Student: How does a small protein cover a leucine-rich helical surface while also suiting the charged and polar groups around it? That is the problem at this site on a bacterial MerR family transcriptional regulator.

The target is: MREFETTSLSAQIVDENMEFTLVELSRVSGASEEEITLWVAEGALEPKGAAPQEWRFSGASLRRVRTACRLTRDLQINAPGIALALDLLDEIEALRKRAGRQHDH

The starting minibinder is: HREAIRRLREAAESGDPEEVREAMEELIRIAGEYDERARRLVEALFEGESPEELIEEARRASQ

Tutor: Burying nonpolar surface generally helps, but polar groups shut off from water need partners. All structures here are models, and every verdict on binding is computed from them rather than measured. Each round is compared with the reference, meaning the best design so far.

Student: What happens when the starting binder takes R37H and L41S?

Tutor: Predicted affinity falls. In the reference, R37 hydrogen-bonds to the backbone of target L75, and L41 rests against target L71 and I77. The mutant cannot be placed reliably. A small, polar serine probably suits that oily patch poorly, though this round doesn't separate the mutations.

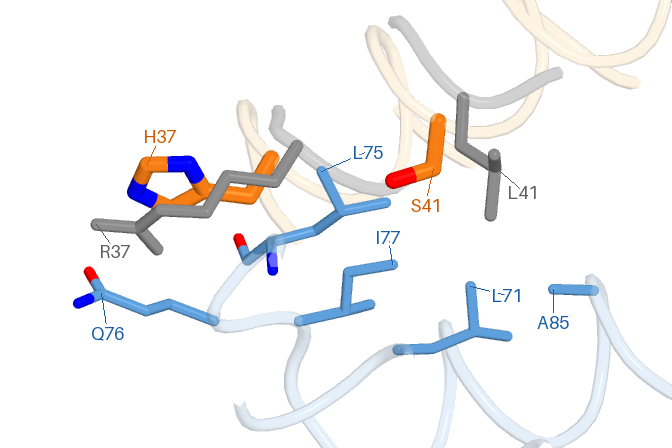
R37H and L41S near target L71, L75, Q76 and I77, with old side chains gray, new ones orange and target residues blue. The close-ups each come from a single predicted structure, whose polar contacts are dashed; some don't hold up in repeat predictions, and the text doesn't count them.

Student: How about E19R, R37G, L45V and E49V?

Tutor: Predicted affinity holds about level, so the reference stays. G37 gives up the bond to target L75, V45 only grazes target L88 and L89, and V49 loses the salt bridge to target R96. Position 19 stays off the interface, while binder R60 nears the like-charged target R101. The lost contacts seem dispensable.

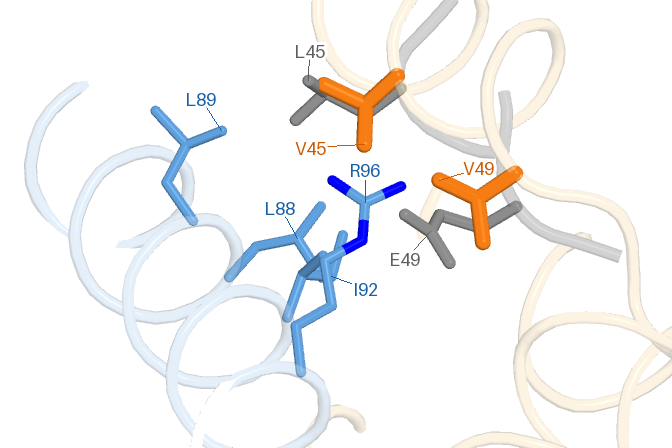
L45V and E49V beside target L88, L89, I92 and R96.

Student: And L45V paired with R9H?

Tutor: There is little change in predicted affinity, and neither is kept. H9 replaces the salt bridge to target E91 with a hydrogen bond, which may be a fair substitute. The shorter V45 again draws back from the target's leucines.

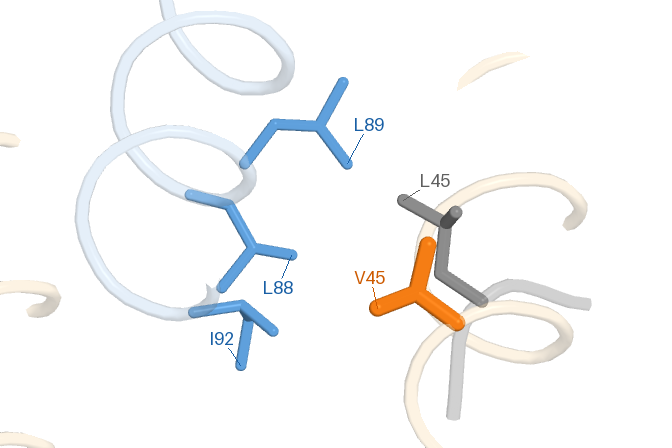
L45V with target L88, L89 and I92.

Student: What do I5V, L8K, D35A and L54M do?

Tutor: Predicted affinity falls sharply, with no dependable pose. I5 originally lies against target D87, L88 and E91, and D35 hydrogen-bonds to the backbone of target N78. L8 and L54 hardly reach the target, so replacing them might instead disturb the binder's fold. No single mutation can be blamed.

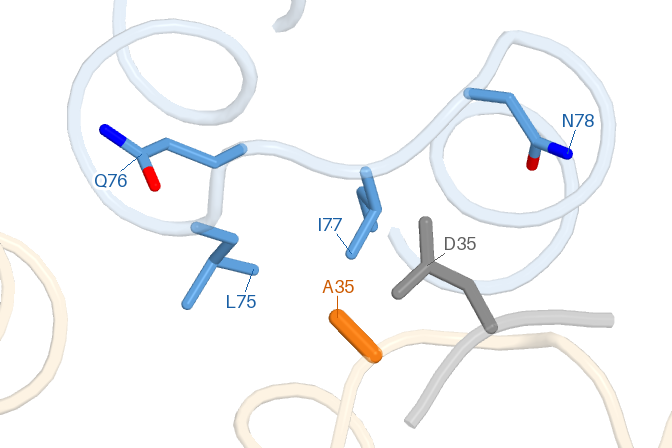
D35A beside target L75, Q76, I77 and N78.

Student: What about R37H with E57D?

Tutor: The pair leaves predicted affinity roughly unchanged and is set aside. H37 still meets target Q76 but loses the bond to L75. D57 trades a salt bridge with target R96 for contact with L95. Since histidine is tolerated here, L41S looks the likelier cause of the first round's loss.

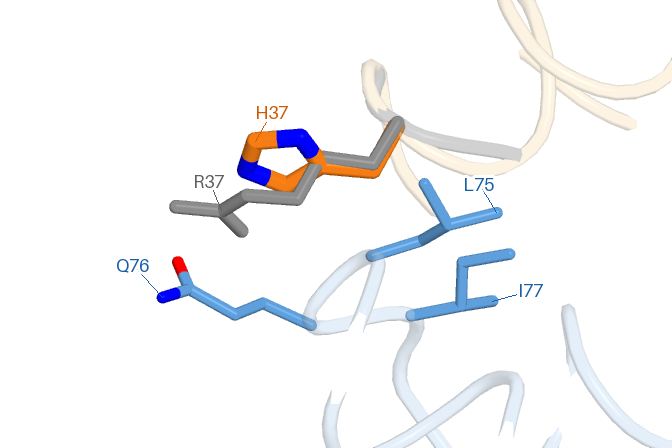
R37H next to target L75, Q76 and I77.

Student: And L41G with E53Y?

Tutor: Predicted affinity falls, and the binder's placement becomes uncertain. E53 has no lasting target contact to lose, whereas glycine removes the side chain covering target L71 and I77. That again suggests position 41 needs nonpolar bulk.

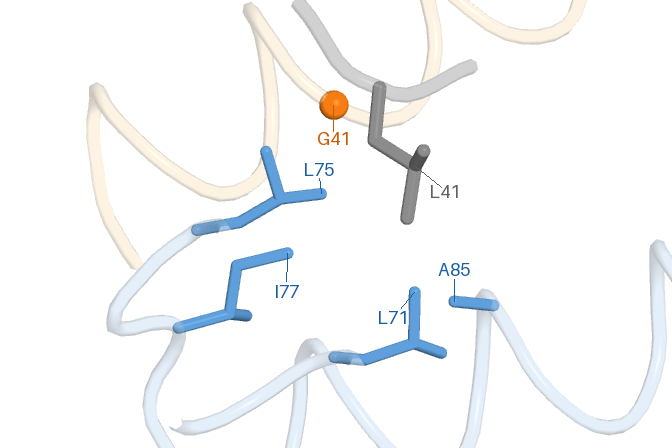
L41G facing target L71, L75, I77 and A85.

Student: How do Y34L, R37G, L41F and A58G fare?

Tutor: Predicted affinity rises, and this becomes the reference. Where leucine met target L71 and I77, F41 spans L71, L75, A85 and L89. L34 preserves tyrosine's backbone hydrogen bond to target N78 and its packing against P80, G81 and L84. Both glycines only brush the target, while binder I5 gains target L84 and binder L45 gains target I92. The aromatic ring plausibly fills the hydrophobic patch better, but the gain belongs to the whole set.

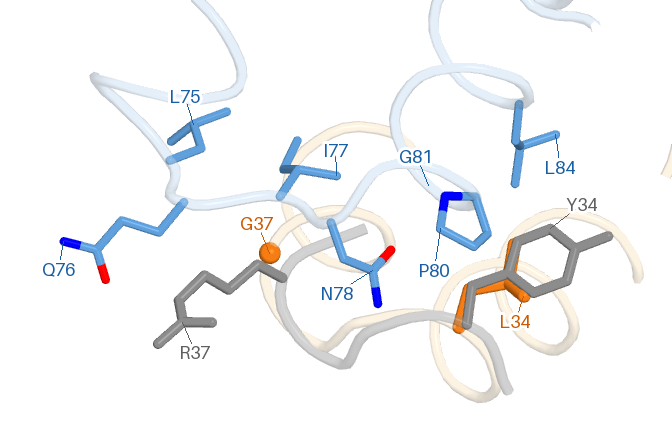
Y34L and R37G among target L75, Q76, N78, P80, G81 and L84.

Student: On that reference, what comes of D35A and A38E?

Tutor: A large fall in predicted affinity. A35 abandons aspartate's hydrogen bonds to target N78, and binder L34 loses its backbone bond there too. A38 scarcely reached target I77 and G81, but glutamate presses against G81 and L84. A bulky charge in that nonpolar spot may pry the neighboring contacts apart.

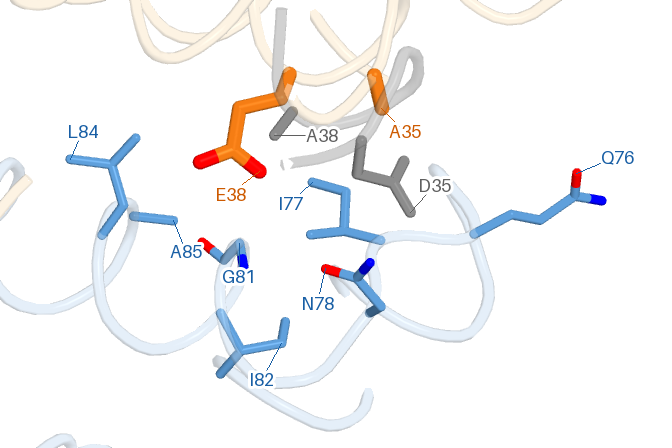
A38E and D35A around target I77, N78, G81 and L84.

Student: What about A12I and E57L?

Tutor: With these, predicted affinity rises, so both carry forward. I12 just reaches target L95, where alanine had no steady contact. L57 keeps glutamate's contacts with target L95 and A99 but lets go of R96. Binder A61 also gains target A99, while binder L45 loses target L89. Nonpolar side chains probably match this stretch better, though either mutation could be responsible.

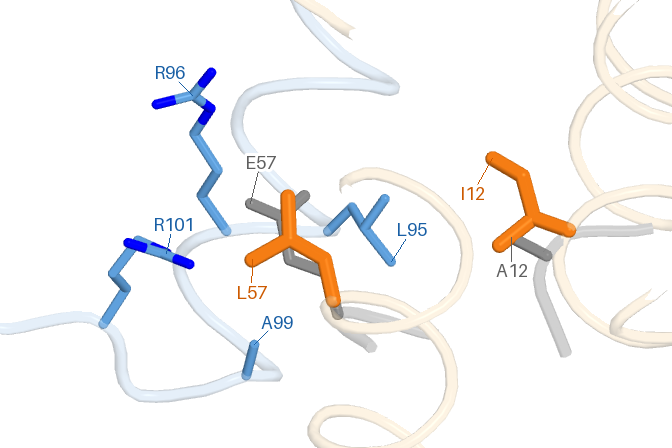
E57L and A12I near target L95, R96, A99 and R101.

Student: Then I12F with A61E?

Tutor: Predicted affinity falls. F12 sits more fully on target L95, but E61 loses alanine's contacts with target R98 and A99, and the pose shifts. Binder E13 gains a salt bridge to target R98, while binder E49, L57 and R60 part from target R96, L95 and A99, respectively. Either the larger ring or the new charge could be displacing the binder's fourth helix.

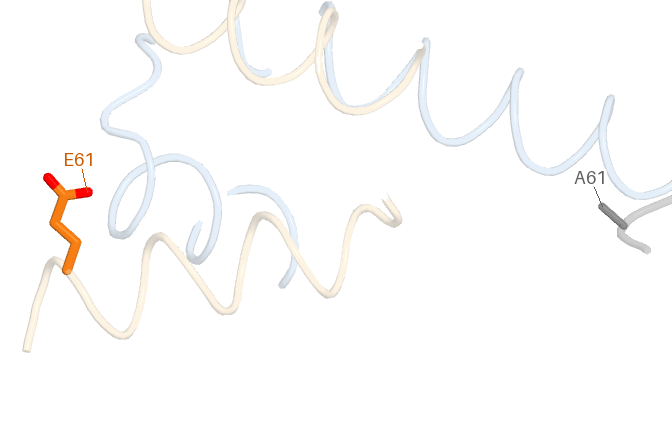
A61E, with the old binder overlaid on the new pose and no target residue near enough to draw.

Student: How do D35S and L45V compare with the reference?

Tutor: They give about the same predicted affinity and aren't adopted. V45 meets target L88 as leucine did. S35 loses the hydrogen bond to target N78 and only skims that loop. Aspartate therefore seems replaceable, which casts suspicion on A38E in the earlier pair, although serine is not alanine.

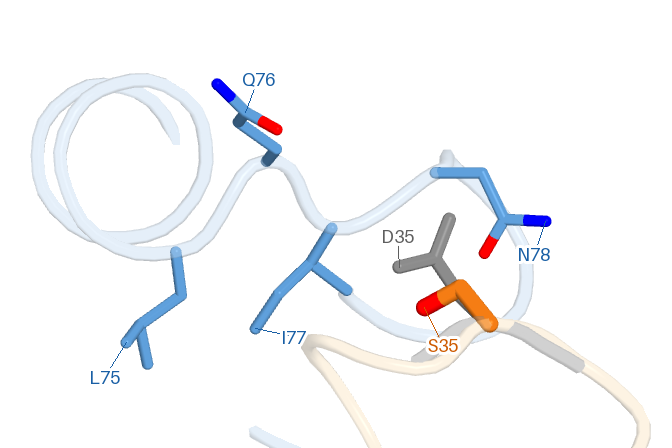
D35S alongside target L75, Q76, I77 and N78.

Student: And I5F with E49Q?

Tutor: Predicted affinity hardly moves, and the reference stands. F5 stays on target D87 and L88, exchanging E91 for L84. Q49 gives up the salt bridge to target R96, and binder R2 loses its links to target G43 and D87. Position 5 apparently accepts a larger hydrophobic group, whose packing may offset those polar losses.

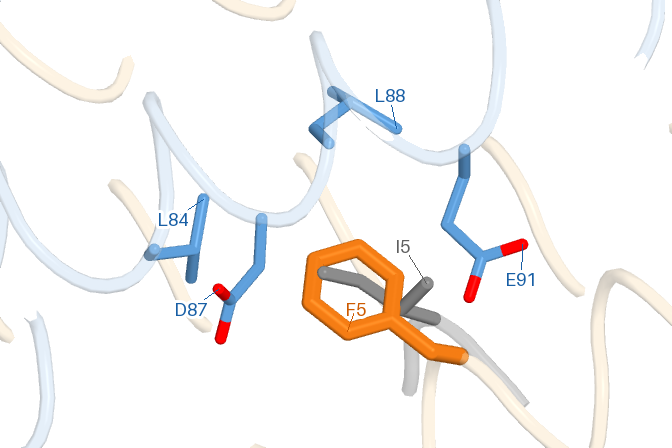
I5F against target L84, D87, L88 and E91.

Student: What follows from I5V and A38Q?

Tutor: Predicted affinity falls steeply, and no trustworthy pose emerges. Valine shortens the side chain lying on target D87, L88 and E91, while glutamine adds polar bulk near target G81. Each echoes an earlier unfavorable round, so lost packing, crowding or both may be at work.

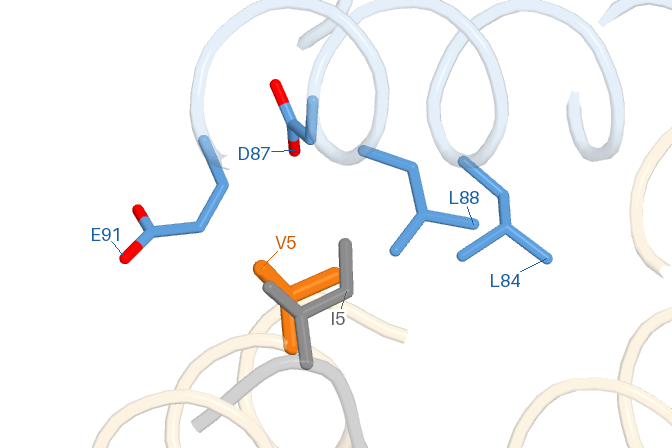
I5V with target L84, D87, L88 and E91.

Student: What about R2I, I5K, G37P and F46R?

Tutor: Together they make predicted affinity fall a long way. I2 loses arginine's salt bridge to target D87 and its bond to the G43 backbone. K5 retains only target D87, and R46 leaves target L88, which phenylalanine covered. P37 settles against target Q76 and I77, and binder L27 reaches target L88, evidently without compensating. Swapping hydrophobic groups for charges around that leucine is a plausible cause.

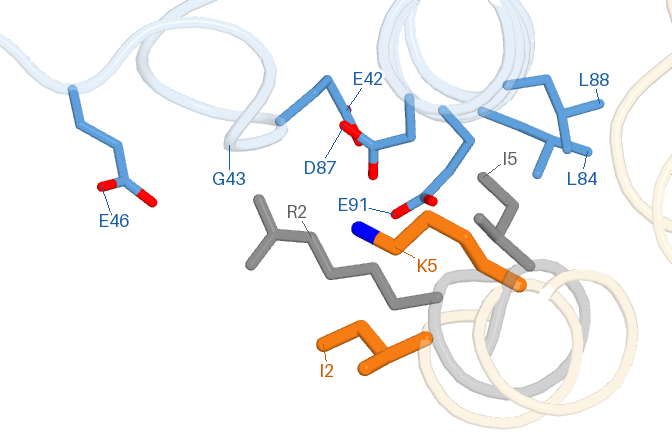
I5K and R2I near target G43, E46, L84, D87, L88 and E91.

Student: And H1D with P17V?

Tutor: Predicted affinity rises, and both join the reference. H1 lay against target A83 and L84 and hydrogen-bonded to D87, whereas D1 merely grazes L84. Position 17 has no persistent target contact before or after. The contacts don't explain this gain.

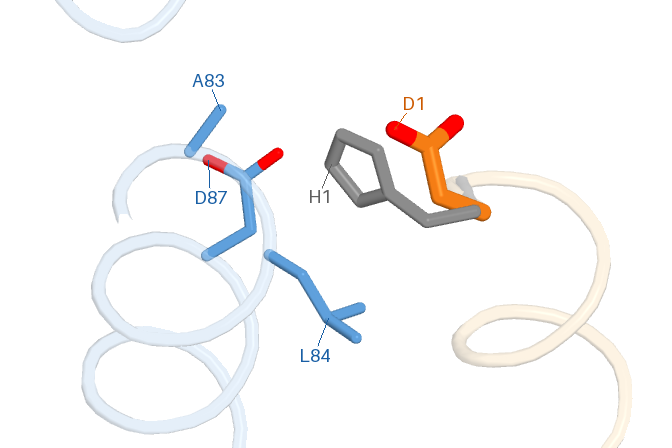
H1D beside target A83, L84 and D87.

Student: How do I5H, A38M, F41M and R60H turn out?

Tutor: Predicted affinity falls heavily, leaving no reliable pose to inspect. The mutations replace I5 on target L84 and L88, F41 in the patch around target L71, and R60 against target A99 and H103. Methionine at 38 may also crowd target G81, but the individual effects can't be separated.

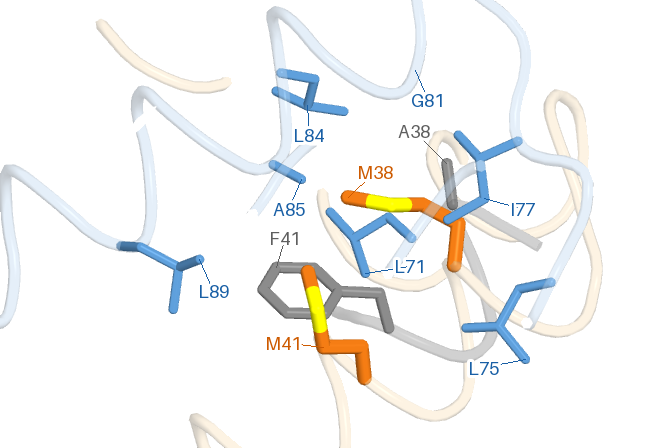
F41M and A38M amid target L71, L75, I77, G81, A85 and L89.

Student: Which design is best overall?

Tutor: The one carrying H1D, A12I, P17V, Y34L, R37G, L41F, E57L and A58G. Its predicted affinity is far above the start's, and its interface is modeled with confidence.

Its sequence is: DREAIRRLREAIESGDVEEVREAMEELIRIAGELDEGARRFVEALFEGESPEELIELGRRASQ

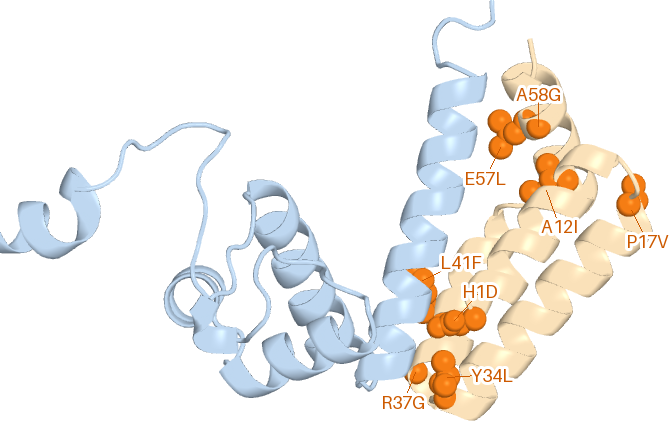
The whole final complex, with the target pale blue, the binder pale orange and side chains that differ from the start as orange spheres.

Student: So what does this target want from a binder?

Tutor: The predictions favor broad hydrophobic coverage, though mutations always came in groups, so individual roles are inferred. Binder position 41 suits a large nonpolar side chain, with phenylalanine covering target L71, L75, A85 and L89. Isoleucine or phenylalanine at 5 joins binder V42, L45 and F46 around target L88. Binder L34 covers target P80, G81 and L84, while I12, L57 and a small A61 suit the target's stretch from L95 to A99.

At the rim, binder R2 pairs with target E46 and D87, R9 with target E91, D35 with target N78, and E49 with target R96. These links look more negotiable, since designs weakening several of them hold level.

The predictions disfavor designs with serine or glycine at 41, smaller or polar residues at 5, a charge at 46, or phenylalanine at 12 combined with glutamate at 61. They also favor keeping alanine at 38, opposite target G81: every design that enlarges it shows a large fall in predicted affinity.